# Side-chain substitutions in a minibinder against an outer membrane beta-barrel

The target is an outer membrane beta-barrel protein from Rhodobacterales.

Target sequence: MTFKTFIVAASLITGFTGQALAQDSADTWQGFYGGLLFSTVDPNSDTPVDPASGTGFGVFGGYNHALGGNWVIGGELGFASTTDHGIPAGTFSIENAITARGRVGYALDDLLLYGSLGYLSADATASGSAATLDIEGPVFGLGVEAMLSETVSARVEYLRGTLDLTGPGTDIDVQTDTFSIGVAFHF

Starting binder: SENYEFLLKIKDYLLEIIETVAEEGPKAILDTLEEFKTYLEENAPEEYKAIAELAVAVLDAAIANVEAQ

The two are predicted to dock like this:
Amino acid sequence: MTFKTFIVAASLITGFTGQALAQDSADTWQGFYGGLLFSTVDPNSDTPVDPASGTGFGVFGGYNHALGGNWVIGGELGFASTTDHGIPAGTFSIENAITARGRVGYALDDLLLYGSLGYLSADATASGSAATLDIEGPVFGLGVEAMLSETVSARVEYLRGTLDLTGPGTDIDVQTDTFSIGVAFHF
Amino acid sequence: SENYEFLLKIKDYLLEIIETVAEEGPKAILDTLEEFKTYLEENAPEEYKAIAELAVAVLDAAIANVEAQ
């Protein structure tokens, strides 16, 4: 993580101390929302085993609170389908993922630029193992969301997971990189 | 891998958008949005092409919103 990345994150956190050049855009995003998410998930492990990417579908719901001016803070819960990832011995699966995230965004009229931080919890299984394992850890997201109408938005999102895969005699670090498209309905 | 590098590039574009707003203001992100769109159109691996096309549509909406300001 570069020094510039830290400065940008700090700027989002301290945004209510700075006078934004844009005016009153955060009200567009105020309120509850729910939506659908389509994702590609790339789990990373130490080489030489490189699990294949897998696709998933999810739902999410959340609430945005306008802080005045351009700043939005929110919370979001997500629930995802199983993603399957090819490995030499068969398939590694991430199942029943639940995420809880806080979100800070900067609104530019019908555009929202956001970062998020949260936690993911899911089950994991692999071919050739009888054990169901736990996979969980912090997640960090970046995204762009645009209103398509007064009540519908769409987003492009990157999510990094720094996860632990745990079970009997097992404690392995797994990193995930996820590219997602979402559609949200605001009310 | 090609897939991993693609995902890192997406992260880099999203990060650049956020940094540009912080450093130069919101109107300055238009060039980066266009570059990100072009990158997705030209470089998506086969298995990501469908999701990349959807992402291009979202970026078109974002570009239109910036242009309308």

All structures and outcomes here are computed, so each ranking reflects a predicted interface and not a measured affinity.

## Helix 1 and neighbouring sites

The first design combines L7F in binder helix 1 with A52L and N65H in helix 3, and it ranks about level with the start. F7 keeps leucine's contacts and adds target T40 and T178, while L52 finds no lasting partner. H65 reaches target L111 but gives up the hydrogen bond to the target D110 backbone. Gains and losses may cancel, and none of the substitutions is kept.

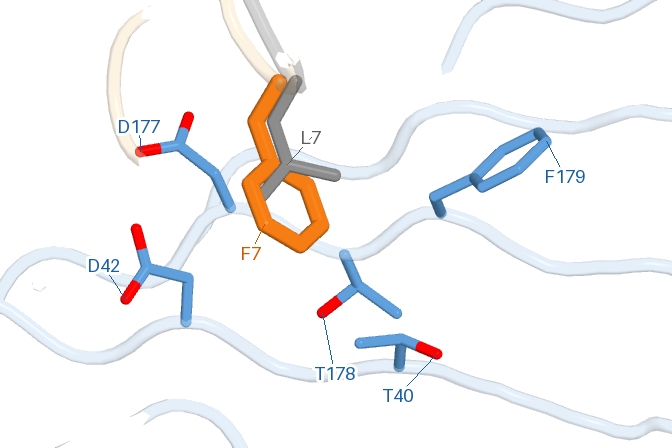
L7F beside target T40, D42 and D177 to F179, with the old side chain gray, the new one orange and the target residues blue. Here and below, any dashes link polar atoms that lie close in one sampled model; only those that persist from model to model count as bonds in the text.

I18M, in helix 1, scores far above the start. Isoleucine only grazes target Y114 and L142, whereas methionine rests against target L113 and Y114. Its longer, unbranched side chain probably reaches this hydrophobic patch more easily. This becomes the best design so far.

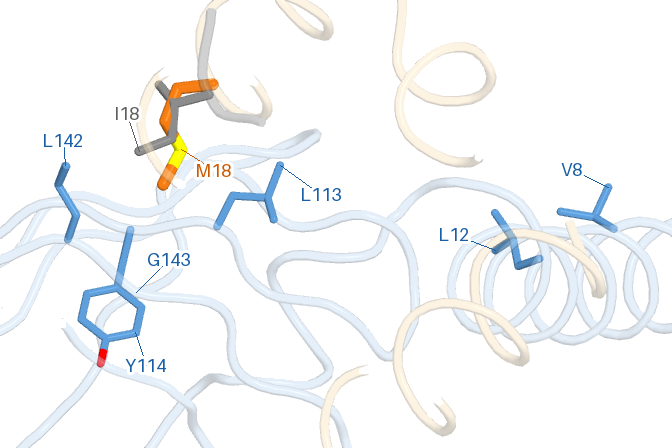
I18M among target V8, L12, L113, Y114 and L142.

Next come Y4E and F6M in helix 1, with I29V in helix 2. Predicted affinity is far lower, and no reliable binding pose emerges. Beforehand, Y4 lies against target D177, F6 against target F179, and I29 brushes nearby target leucines. Glutamate beside an aspartate could be repulsive, but the design does not isolate that effect.

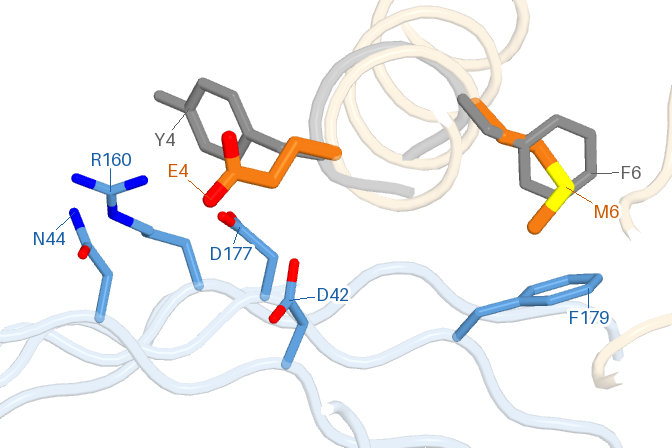
Y4E and F6M near target D42, N44, R160, D177 and F179.

S1E, at the binder's N-terminus, ranks worse than the best design so far. Serine makes light contact with target D42, while glutamate holds no stable contact. Bringing another negative charge toward that aspartate may be the cost.

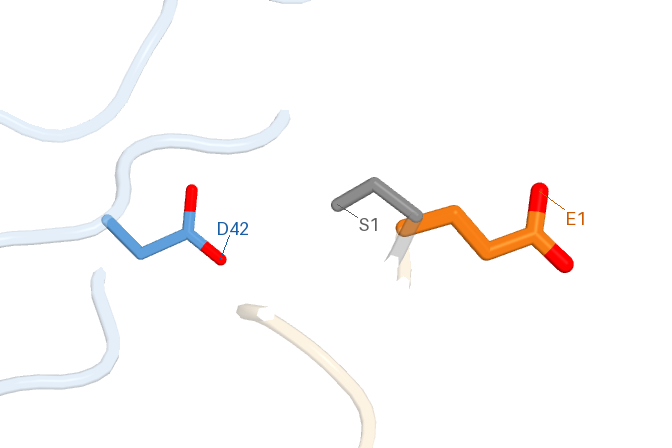
S1E next to target D42.

## Helix 3 and the start of helix 1

With A55G in helix 3, the binder is predicted to bind more weakly. Alanine's methyl group sits against target V156 and F179, but glycine only skims target V156 and I181. Removing the side chain likely loosens the packing, and glycine may also destabilize the helix.

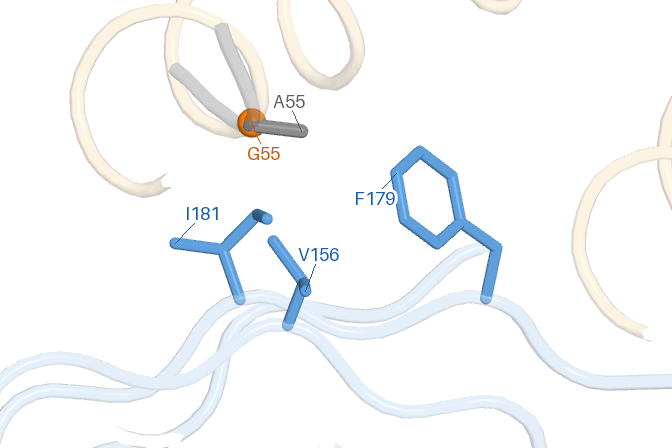
A55G facing target V156, F179 and I181.

Combining I10M and L15V in helix 1 with A55S puts the design far below the best so far. M10 retains the contact with target F179, but the shorter V15 nearly loses target L142, and S55 meets the target only lightly. Binder N65 also loses its hydrogen bond to the target D110 backbone. No single substitution can be blamed.

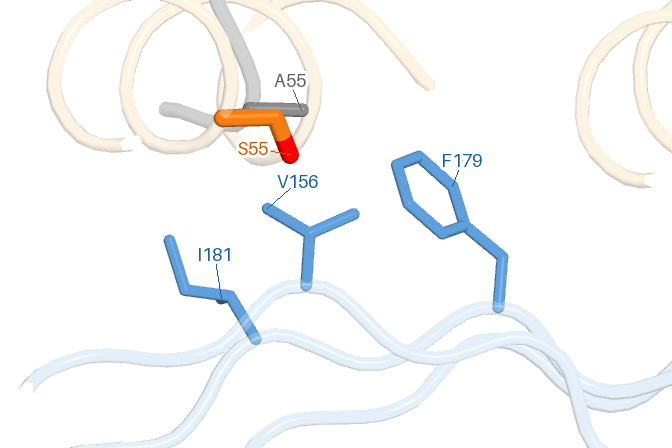
A55S with target V156, F179 and I181.

A52L on its own ranks far worse. Alanine just brushes target F179, and leucine makes no lasting contact. The binder shifts, gaining a salt bridge from its E19 to target K4 while its Y4 and L7 leave target D177. The extra bulk may act indirectly, though the contacts do not explain why the first design tolerates it.

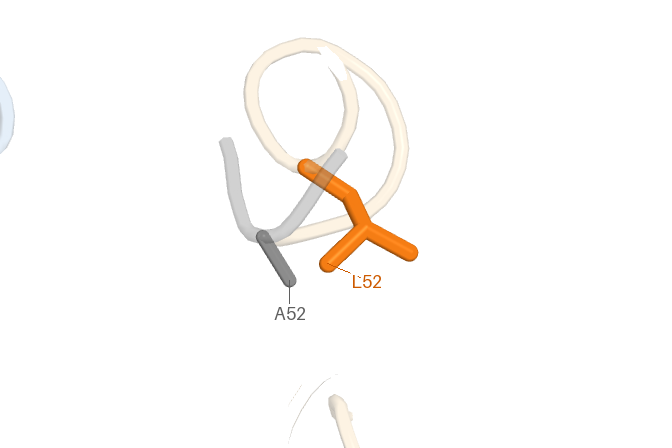
A52L, with the old binder laid onto the new pose and no target residue near enough to draw.

Y48H, also in helix 3, lowers predicted affinity. Tyrosine covers target T40 and S53 and hydrogen-bonds to the latter. Histidine bonds to target T40 instead and loses S53, suggesting that the smaller, more polar ring covers this surface less well.

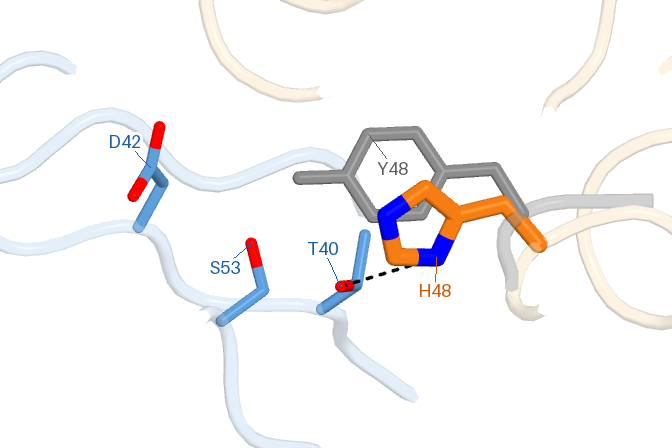
Y48H beside target T40, D42 and S53.

Y4H makes the same exchange in helix 1 and scores far below the best design so far. Packing against target D177 gives way to a hydrogen bond with target D42, and binder M18 loses target Y114. The new bond apparently cannot replace what the larger ring provides.

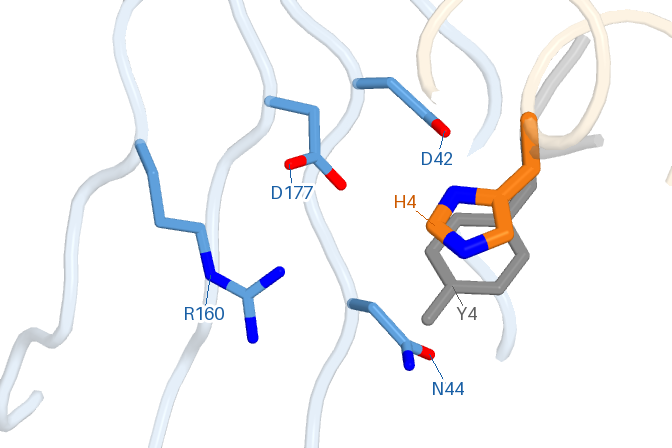
Y4H near target D42, N44, R160 and D177.

The next design adds K11R in helix 1 and Y48F and A50E in helix 3 to the I18M binder. It ranks higher, and all three are carried forward. R11 lies against target Y158 as lysine did, F48 still covers target T40 and S53 without the hydrogen bond, and E50 has no stable partner. Elsewhere, binder M18 gains target L142 and binder L40 gains target F179. The tyrosine hydroxyl seems dispensable, but the credit belongs to the set.

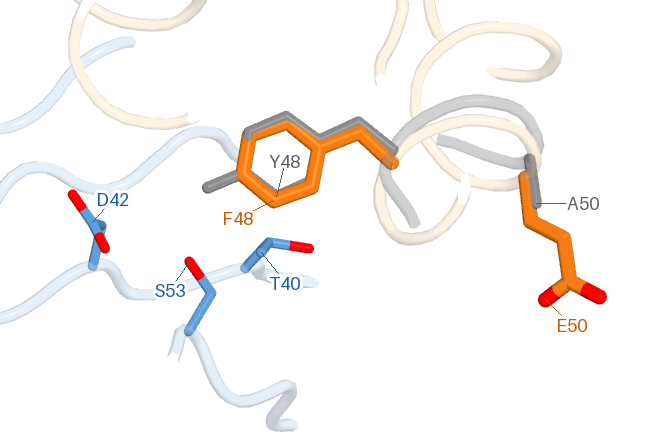
Y48F and A50E with target T40, D42 and S53.

## The central hydrophobic face

M18I, together with E47D and V58A in helix 3, is predicted to bind far more weakly. Position 18 trades target L113, Y114 and L142 for target V8 and L12. Valine's packing along target A154 to V156 dwindles to glancing contacts with alanine, while position 47 stays marginal. Poorer hydrophobic packing at 18 and 58 is a plausible cause.

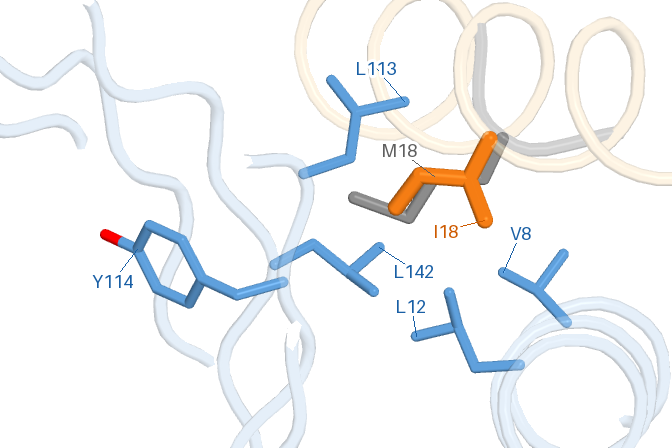
M18I with target V8, L12, L113, Y114 and L142, the old binder laid onto the new pose.

A design carrying L14M in helix 1 plus F48H and A55W ranks far lower and cannot be placed on the target with confidence. In the best design so far, L14 rests on target L142 to V144 and Y158, F48 on target T40 and S53, and A55 on target V156, F179 and I181. Tryptophan may be too big for alanine's space, although the other substitutions could contribute.

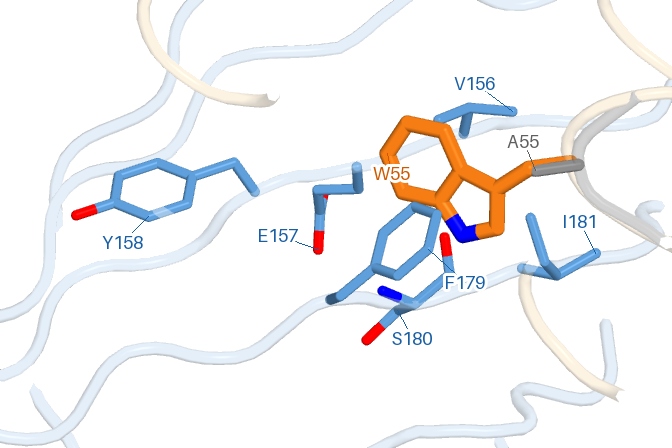
A55W among target V156, Y158, F179 and I181, with the variant laid onto the earlier pose.

I51A, in helix 3, gives a much lower predicted affinity. Isoleucine spans target F38, S39 and F179 to I181, whereas alanine retains only target F38 and F179. A large nonpolar side chain appears necessary to bridge these strands.

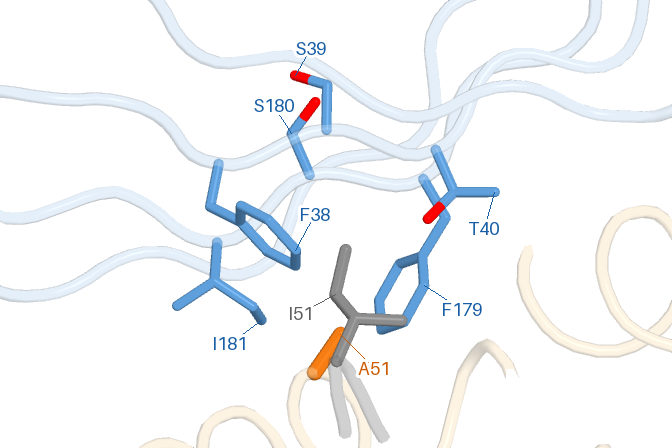
I51A with target F38 to T40 and F179 to I181.

A55Q ranks far worse, with no dependable pose. Alanine fits closely against target V156, F179 and I181, so glutamine would probably crowd the site and bury an amide among nonpolar groups.

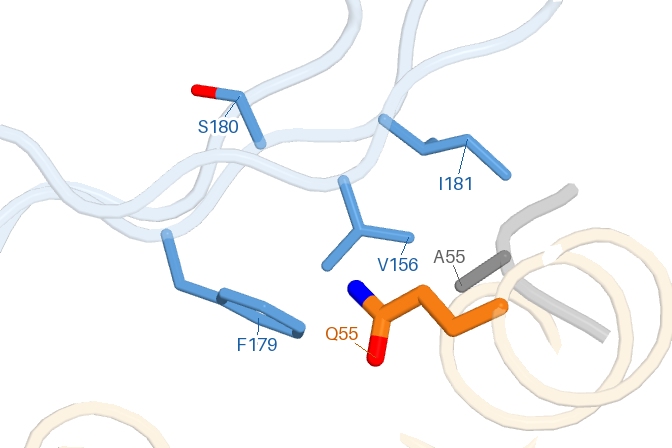
A55Q facing target V156, F179, S180 and I181.

I17K and M18H in helix 1, combined with A55L, score far below the best design so far, and the pose is again uncertain. The original I17 and M18 both lean on target L113, with M18 also reaching target Y114 and L142. Polar groups on that patch and added bulk at 55 are both plausible causes.

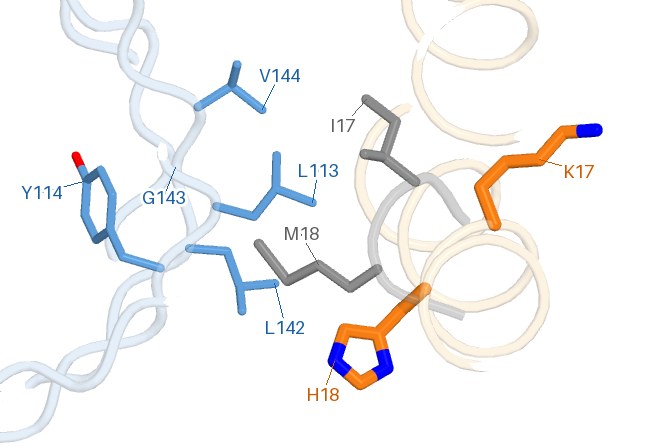
M18H and I17K near target L113, Y114, L142 and V144, with the variant laid onto the earlier pose.

A55S alone is predicted to bind more tightly and becomes the best design so far. Serine keeps target F179 but no longer packs against target V156 or I181, and it shows no new hydrogen bond to the target. Its small size presumably fits, but the contacts do not explain the gain. The earlier drop with A55S may therefore reflect I10M, L15V or the different background.

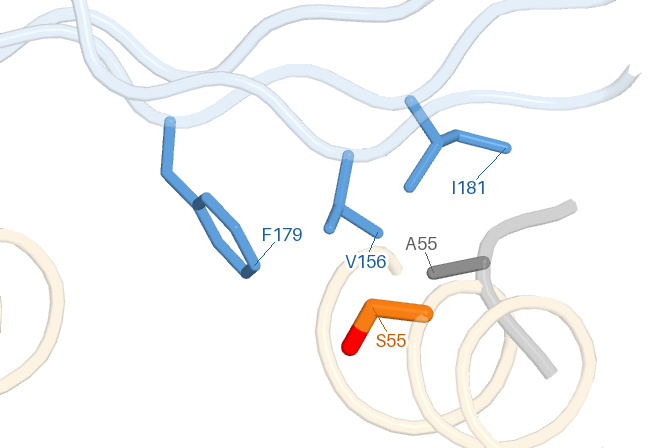
A55S beside target V156, F179 and I181.

With L15K in helix 1, the design ranks far lower. Leucine lies against target V8 and L142, while lysine merely grazes target I181 in a shifted pose. Binder M18 also loses target L142. A charged group probably suits this hydrophobic patch poorly, and leucine stays.

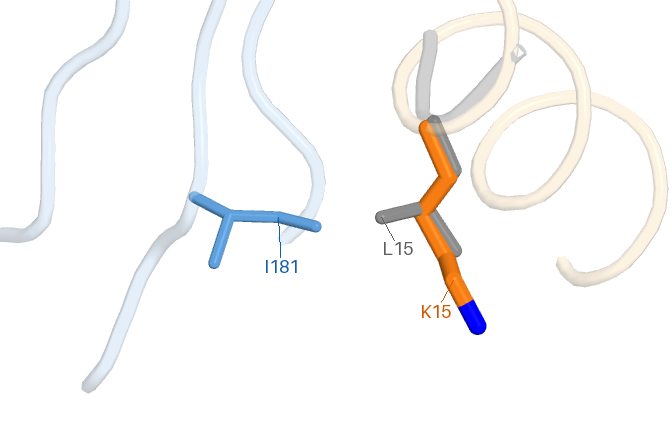
L15K and target I181, with the old binder laid onto the new pose.

## The whole interface

The best design overall carries K11R, I18M, Y48F, A50E and A55S. It ranks far better than the start, and its interface is predicted with confidence.

Final binder: SENYEFLLKIRDYLLEIMETVAEEGPKAILDTLEEFKTYLEENAPEEFKEIAELSVAVLDAAIANVEAQ

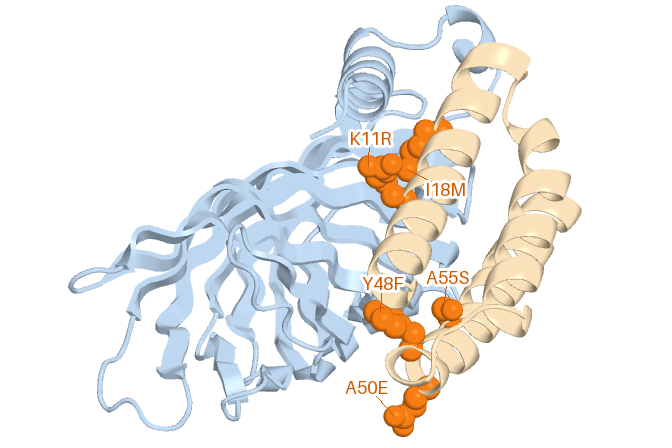
The final complex, with the target pale blue, the binder pale orange and the side chains that differ from the start as orange spheres.

The predictions favor a broad hydrophobic face, formed mainly by binder helices 1 and 3, laid across the target's strands. Single substitutions give the clearest evidence: methionine at binder position 18 against target L113 and L142, leucine at 15 against target V8 and L142, and isoleucine at 51 across target F38, F179 and I181. Binder L14, I17 and V58 extend this face, though they are changed only in combinations.

Large aromatic rings are favored at the more polar edge, with binder Y4 on target D177 and F48 or Y48 on target T40 and S53. Histidine ranks lower at both positions despite forming hydrogen bonds. Binder position 55 does best with a small side chain, serine ahead of alanine in the final background, and position 52 is best left as alanine.

The predictions argue against glycine or bulky residues at binder position 55, trimming position 51, placing a charge in the hydrophobic face at 15, and adding glutamate at the N-terminus near target D42.